Engineer: What is the target, and what goes in against it?

Analyst: It is a glutaredoxin from Shewanella, possibly one domain of the full protein; glutaredoxins are small enzymes that use glutathione to reduce disulfide bonds. The binder is an antibody Fv, a heavy and a light variable domain.

Engineer: For reference, here are the sequences we start from.
Target: MTRVEIYGRPGCAYCSMVRRLFDSKQVAYRYYDVYAEPNRMQELRCRTKARNFPQVFIDEISMGGLEEILTLNKQQRLPI
Starting binder: VH: EVKLEESGGGLVQPGGSMKLSCAASGFIFENLDVDWVRQSPEKGLEWVAEILNKAQNYATNYAESVKGRFTISRDDSRSVVYLQMNNLKPEDTGIYYCTGQKLRYWGQGTTLTVSS VL: DIVLTQSPASLAVSLGQRATISCRASESVYERGFSFLNWFQQKAGQPPKFLIYAASNLLSGVPARFSGSGSGTDFSLIIHPVEEDDTAVYFCQQSLTDPTTFGGGTKLEIK

Analyst: Numbering runs sequentially along each chain, so it isn't a standard antibody scheme. Binder residues carry H: or L:, and residues without a prefix belong to the target. The structures and binding effects we discuss are all computed; nothing here has been measured.

Engineer: What does the site look like?

Analyst: One part is helical: N39, Q42, E43, R45, C46 and R47, with E67 and L72 further along the chain. A loop, T48 to N52, follows R47 and holds K49 and R51. Beside these lie E60 and the strand residues F57, I61, S62, M63 and G64. So the site mixes positive charge, exposed backbone and greasy patches.

Engineer: The first mutant carries L:E31D and L:F36Y. Does it enhance binding to the target?

Analyst: In the parent sequence, L:E31 forms a salt bridge with R45, and L:F36 packs against the same arginine. The prediction is no: binding drops sharply, and the parent sequence stays. The model offers no dependable placement for either new side chain. Aspartate keeps the charge but is shorter, so it may reach R45 less well; the pair doesn't show which mutation does the harm.

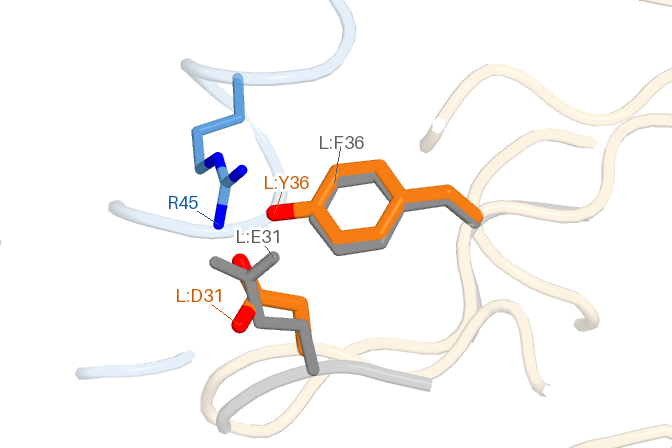
The L:E31D and L:F36Y mutations laid onto the earlier pose, with old side chains in gray, new ones in orange and target R45 in blue. Dashes in these pictures mark polar contacts in a single prediction; the discussion ignores those that don't recur across predictions.

Engineer: Next, H:D33T with H:R104K. Is that tolerated without loss of affinity?

Analyst: H:D33 sits against K49. H:R104 packs on R47, and its side chain hydrogen-bonds to the backbone of C46. The pair is not tolerated: predicted affinity falls a long way, and the parent sequence is kept. The new contacts can't be read with confidence. One plausible factor is that threonine removes a negative charge beside K49, whereas lysine at least preserves the charge of H:R104.

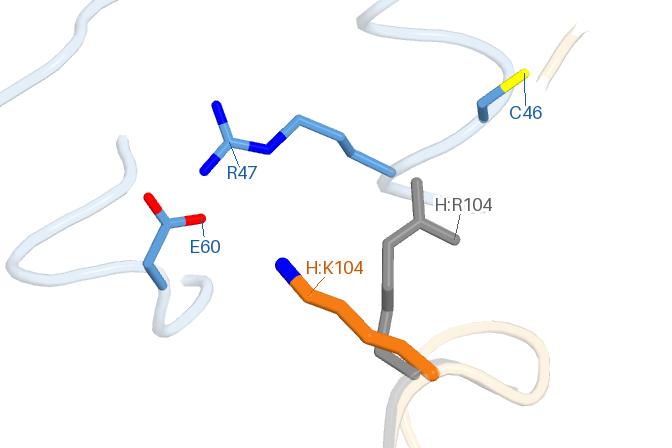
The H:R104K mutation laid onto the earlier pose, with target C46, R47 and E60.

Engineer: State whether H:I28L plus L:Y53I is favourable or unfavourable.

Analyst: H:I28 packs on M63 and L72, while L:Y53 packs on E43 and C46. The pair is predicted to be strongly unfavourable, so the parent sequence remains. The modelled interface is too uncertain to yield new contacts. Both replacements are greasy, and H:I28L barely changes size, so the old contacts alone don't explain so large a drop.

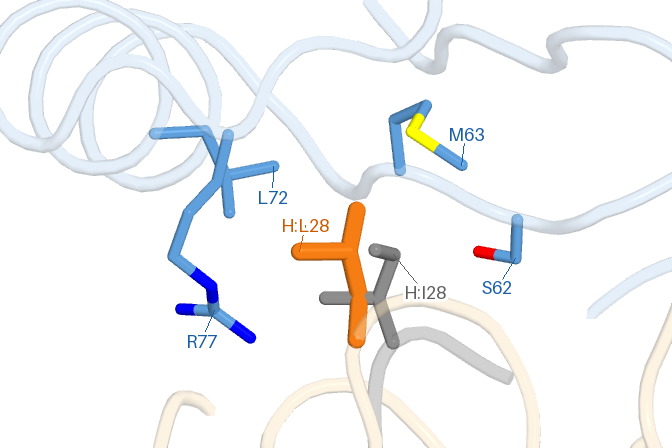
The H:I28L mutation laid onto the earlier pose, with target S62, M63, L72 and R77.

Engineer: Evaluate H:Q101L with L:F36Y: better binder, worse or equivalent?

Analyst: The side chain of H:Q101 hydrogen-bonds to the backbone of E60 and S62, and also packs on I61 and S62. L:F36 again starts against R45. This mutant is predicted to be a much worse binder, and the parent sequence holds. Neither new side chain gets a trustworthy position. Leucine can't make the hydrogen bonds that glutamine makes, which probably contributes, though L:F36Y may matter too.

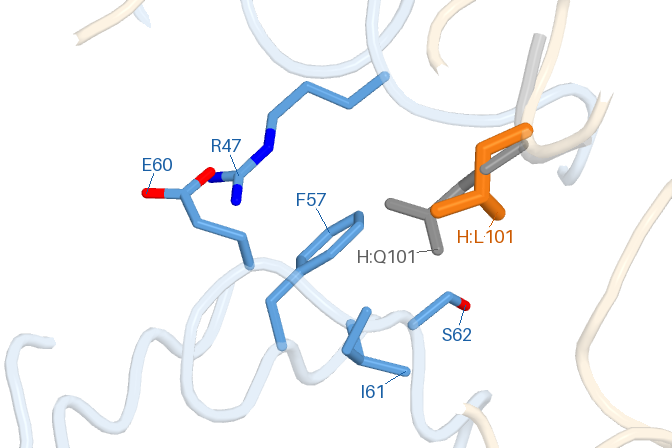
The H:Q101L mutation laid onto the earlier pose, with target R47, F57, E60, I61 and S62.

Engineer: My supervisor wants H:N31A with L:Y53L checked. Is it a better binder than the parent sequence?

Analyst: The side chain of H:N31 hydrogen-bonds to the backbone of M63, and the residue packs on M63 and E68. L:Y53 rests on E43 and C46. Yes, it is predicted to be much the better binder, and it becomes the new parent sequence. H:A31 still packs on M63 and L:L53 on C46. Nearby, L:F34 adds contacts with E43 and C46, and L:F36 adds one with C46, while H:F27 lets go of I61. The gain may come partly from greasier packing around C46, but the two mutations aren't separated.

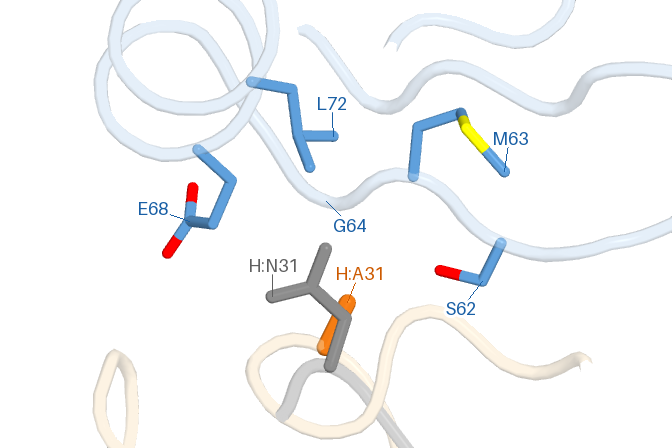
The H:N31A mutation, with target S62, M63, G64, E68 and L72.

Engineer: Is H:Q101Y with L:F36Y something I'd regret ordering, binding-wise?

Analyst: H:Q101 still bonds to the backbone of E60 and S62 and packs on I61 and S62. L:F36 now touches Q42, R45 and C46. Probably, yes: binding is predicted to get far worse, and the parent sequence stands. No reliable contacts emerge for either tyrosine. At H:101, tyrosine is bulkier and lacks glutamine's amide, so it may not replace those backbone bonds.

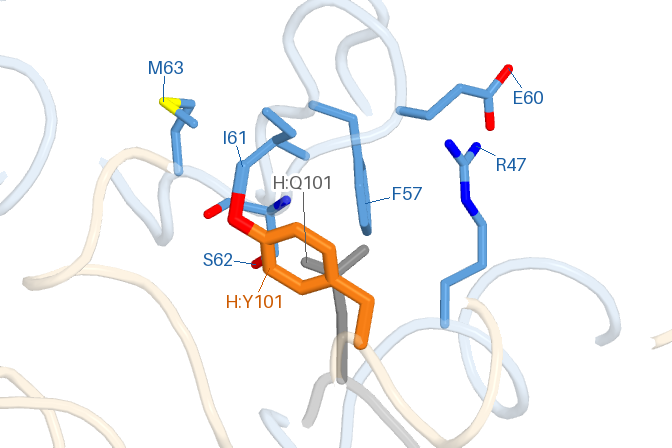
The H:Q101Y mutation, with target R47, F57, E60, I61, S62 and M63.

Engineer: Does H:A31S with H:E50S enhance binding?

Analyst: H:A31 packs on M63, and H:E50 forms a salt bridge with K49. No; the prediction is a large reduction, and the parent sequence is unchanged. The model can't place either serine convincingly. Serine carries no charge, so the salt bridge with K49 can't form, which is a likely part of the loss. H:A31S also puts a polar group against M63.

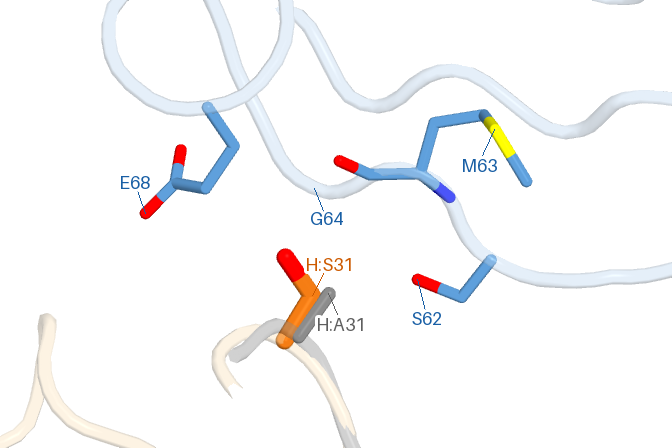
The H:A31S mutation laid onto the earlier pose, with target S62, M63, G64 and E68.

Engineer: Is H:D35L with H:L52Q tolerated?

Analyst: H:D35 makes a salt bridge with K49, and H:L52 packs on that same lysine. No, much of the predicted affinity is lost, and the parent sequence carries on. The resulting contacts are unresolved. Leucine at H:35 gives up a negative charge facing a positive one, the simplest inference, though H:L52Q could also contribute.

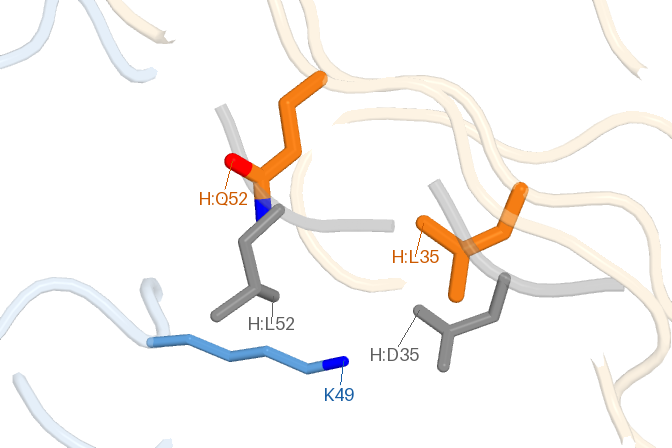
The H:D35L and H:L52Q mutations, with target K49.

Engineer: H:L52V plus L:F34M: favourable or unfavourable?

Analyst: H:L52 packs on K49, and L:F34 packs on Q42, E43 and C46. Favourable: binding is predicted to improve plainly, though by less than with H:N31A and L:Y53L, and this mutant becomes the parent sequence. H:V52 stays on K49, while L:M34 keeps only Q42. Elsewhere, the side chain of H:D33 gains a hydrogen bond to the backbone of K49, and H:Q56 packs on R51. The H:E30 salt bridge with R77 and the H:A31 packing on M63 disappear. Perhaps the smaller valine leaves its neighbours more room at the loop, but the pair doesn't isolate that.

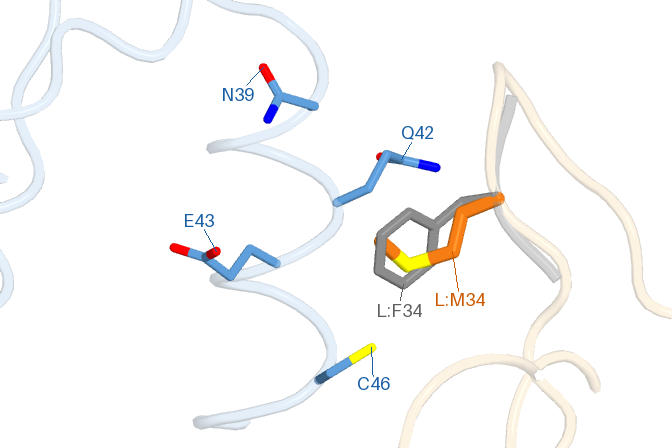
The L:F34M mutation, with target N39, Q42, E43 and C46.

Engineer: Evaluate H:A31N with H:V52L, which restores both starting residues. Better, worse or equivalent?

Analyst: H:A31 now only grazes S62, M63 and G64, and H:V52 packs on K49. It is predicted to be a much worse binder, so the parent sequence stays. The new contacts are too uncertain to interpret. Both side chains grow and asparagine is polar, so size or polarity may count against them here, but their shares are unknown.

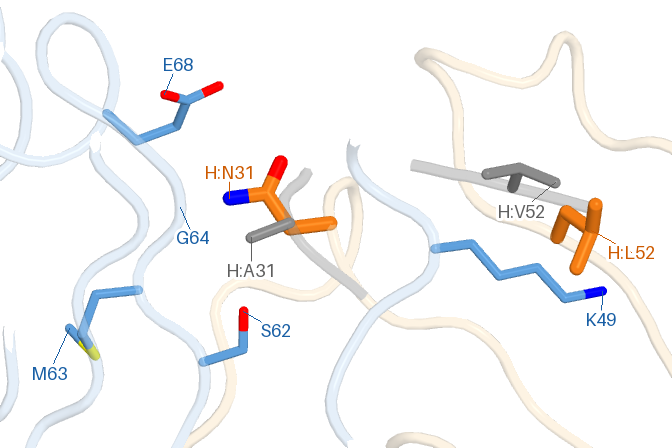
The H:A31N and H:V52L mutations, with target K49, S62, M63, G64 and E68.

Engineer: My supervisor's next question is H:D35L with H:V52A. Does it beat the parent sequence?

Analyst: H:D35 holds its salt bridge with K49, and H:V52 packs beside it on the same residue. No, it is predicted to be a far poorer binder, and the parent sequence is retained. Neither replacement settles into a believable position. Losing the charge opposite K49 is again the likeliest factor; alanine also offers less surface for packing.

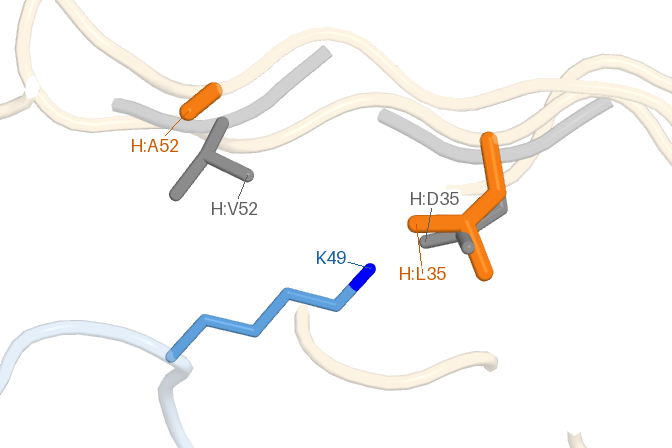
The H:D35L and H:V52A mutations laid onto the earlier pose, with target K49.

Engineer: Would I regret ordering H:K102T with H:Y105N?

Analyst: The side chain of H:K102 hydrogen-bonds to the backbone of R45, and the residue packs along C46, R47, T48 and K49. H:Y105 packs on I61. Probably, since binding is predicted to get much worse; the parent sequence remains. H:T102 keeps only C46, and H:N105 finds no lasting partner. H:E30 regains R77, H:A31 regains M63 and H:R104 regains the backbone of C46, but H:D33 loses its bond to K49 and H:Q56 loses R51. Threonine is much shorter than lysine and asparagine has no aromatic ring, which fits the lost contacts.

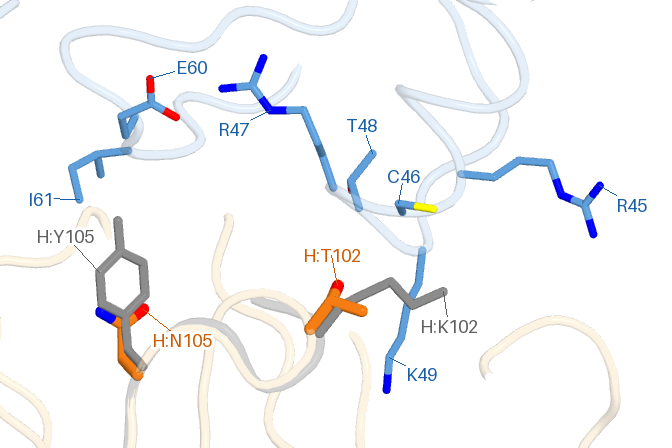
The H:K102T and H:Y105N mutations, with target R45, C46, R47, T48, K49, E60 and I61.

Engineer: Does L:M34D with L:L59E enhance binding?

Analyst: L:M34 packs on Q42, while L:L59 has no steady contact with the target. No, binding is predicted to fall heavily, and the parent sequence stays in place. The model gives no clear view of the new contacts. Aspartate replaces a greasy side chain with a short, charged one, a poor substitute for packing. Any role of L:L59E is unexplained.

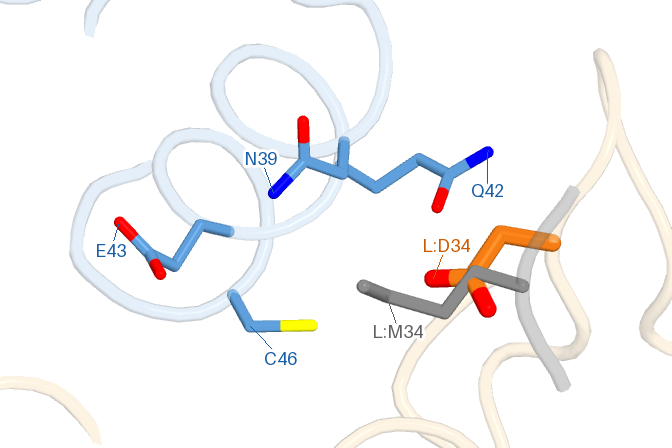
The L:M34D mutation, with target N39, Q42, E43 and C46.

Engineer: Is H:A31Y with L:E31Y tolerated without loss of affinity?

Analyst: H:A31 just brushes S62, M63 and G64. L:E31 forms a salt bridge with R45, and its backbone hydrogen-bonds to Q42. It isn't tolerated; the predicted loss is large, and the parent sequence is kept. Where the tyrosines end up is unclear. L:E31Y removes the charge that pairs with R45, while H:A31Y adds considerable bulk, and either could be responsible.

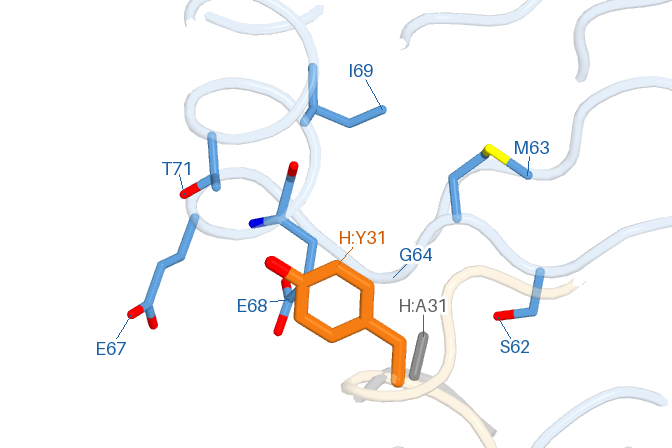
The H:A31Y mutation laid onto the earlier pose, with target S62, M63, G64, E67, E68, I69 and T71.

Engineer: H:V52L with L:R32E: favourable or unfavourable?

Analyst: H:V52 packs on K49, and L:R32 lies near R45, two like charges together. Strongly unfavourable, by prediction, so the parent sequence holds. H:L52 still packs on K49, and L:E32 merely skims Q42. The side chain of H:Q56 now bonds to the backbone of K49 instead of R51 and leaves A50, while H:D33 loses its bond to the K49 backbone. The larger leucine may disturb these neighbours. Removing the like charge doesn't rescue the pair.

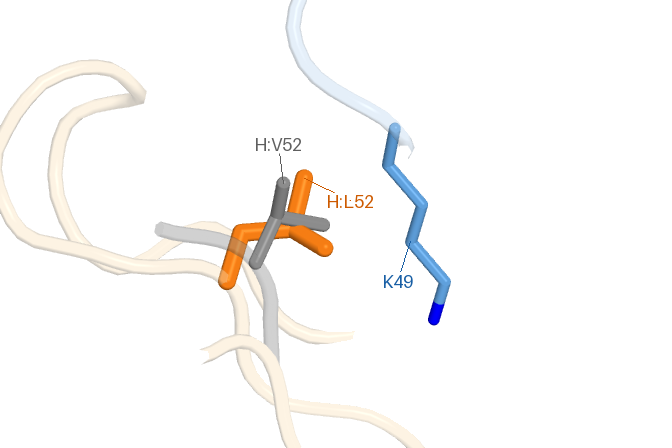
The H:V52L mutation, with target K49.

Engineer: Evaluate H:D35Q with L:M34V.

Analyst: H:D35 pairs its charge with K49, and L:M34 packs on Q42. This is predicted to be a much worse binder, and the parent sequence survives. H:Q35 has no steady contact, while L:V34 keeps Q42. H:A31 touches M63, H:E50 packs on K49 and L:D98 forms a salt bridge with K49, yet H:D33 and H:V52 both leave that lysine. Glutamine is polar but uncharged, so it can't replace the salt bridge, the likeliest reason.

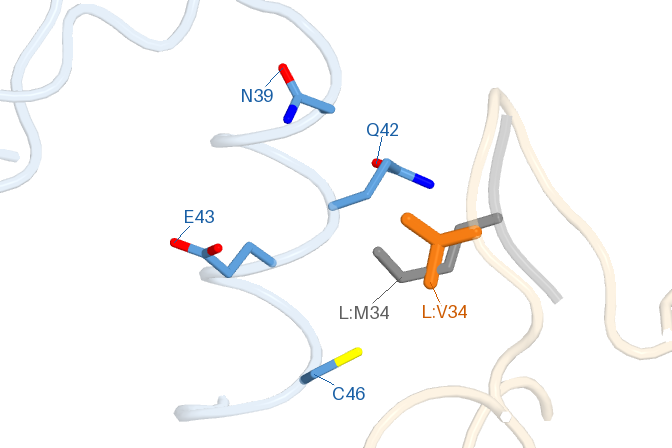
The L:M34V mutation, with target N39, Q42, E43 and C46.

Engineer: My supervisor also asks about H:I28Y with H:Y105F. Is it the better binder?

Analyst: H:I28 packs on M63 and L72, and H:Y105 on I61. No, it is predicted to be the poorer binder, plainly but not drastically, and the parent sequence stays. H:Y28 keeps both contacts and adds E68, and H:F105 keeps I61. The side chain of H:Q56 loses its bond to the backbone of R51, which may contribute, but the contacts don't fully explain the drop.

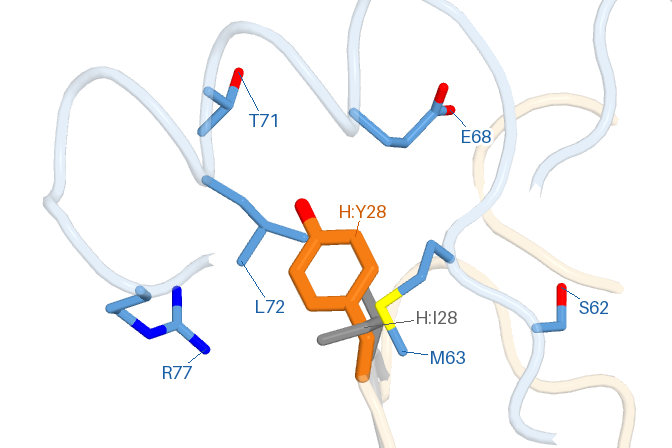
The H:I28Y mutation, with target S62, M63, E68, T71, L72 and R77.

Engineer: Which design comes out on top?

Analyst: The one carrying H:N31A, H:L52V, L:F34M and L:Y53L, predicted to bind far better than the starting design.
Best design: VH: EVKLEESGGGLVQPGGSMKLSCAASGFIFEALDVDWVRQSPEKGLEWVAEIVNKAQNYATNYAESVKGRFTISRDDSRSVVYLQMNNLKPEDTGIYYCTGQKLRYWGQGTTLTVSS VL: DIVLTQSPASLAVSLGQRATISCRASESVYERGMSFLNWFQQKAGQPPKFLILAASNLLSGVPARFSGSGSGTDFSLIIHPVEEDDTAVYFCQQSLTDPTTFGGGTKLEIK

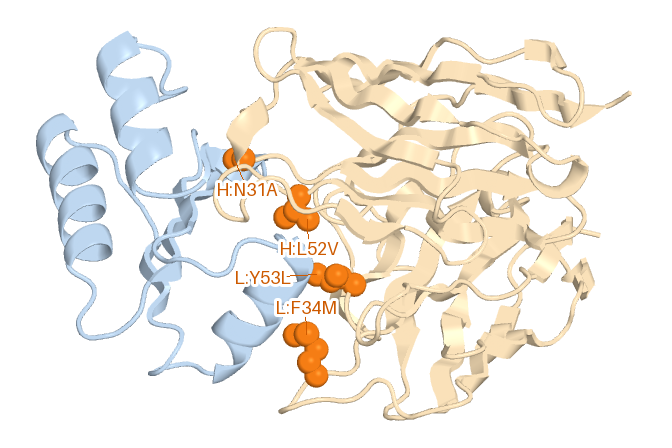
The whole final complex, with the target in pale blue, the binder in pale orange and the side chains that differ from the start as orange spheres.

Engineer: So what does this target want from a binder?

Analyst: Above all, the predictions favor negative charge around K49. H:D35 and H:E50 form salt bridges with it, and H:D33 adds a bond to its backbone. Every mutant that removes one of these acids loses badly, though always alongside a second mutation. Beside them, H:52 favors a compact greasy residue: valine sits in the best design, and the mutants with leucine or alanine in its place fall behind.

Engineer: And the rest of the heavy chain?

Analyst: H:Q101 and H:K102 call for long polar side chains that reach exposed backbone, at E60 and S62 and at R45 respectively. H:Y105 supplies an aromatic ring against I61; phenylalanine keeps that contact, asparagine doesn't. H:I28 offers greasy packing on M63 and L72. At H:31 the predictions favor small, nonpolar alanine, with serine, asparagine and tyrosine all in losing pairs.

Engineer: The light chain?

Analyst: L:E31 supplies the negative charge for R45, and L:F36 packs on R45 and C46; its change to tyrosine appears only in losing pairs. L:M34 and L:L53 add greasy contacts with Q42 and C46.

Engineer: What should I avoid?

Analyst: The predictions disfavor neutralizing the acids that face K49 or R45, shortening H:K102, replacing H:Q101 with a residue that lacks its amide, and putting a charge at L:34. They also warn against counting contacts alone, since H:I28Y gains one and its mutant still ranks lower. As every mutant here changes two positions, single mutations would be needed to assign credit or blame.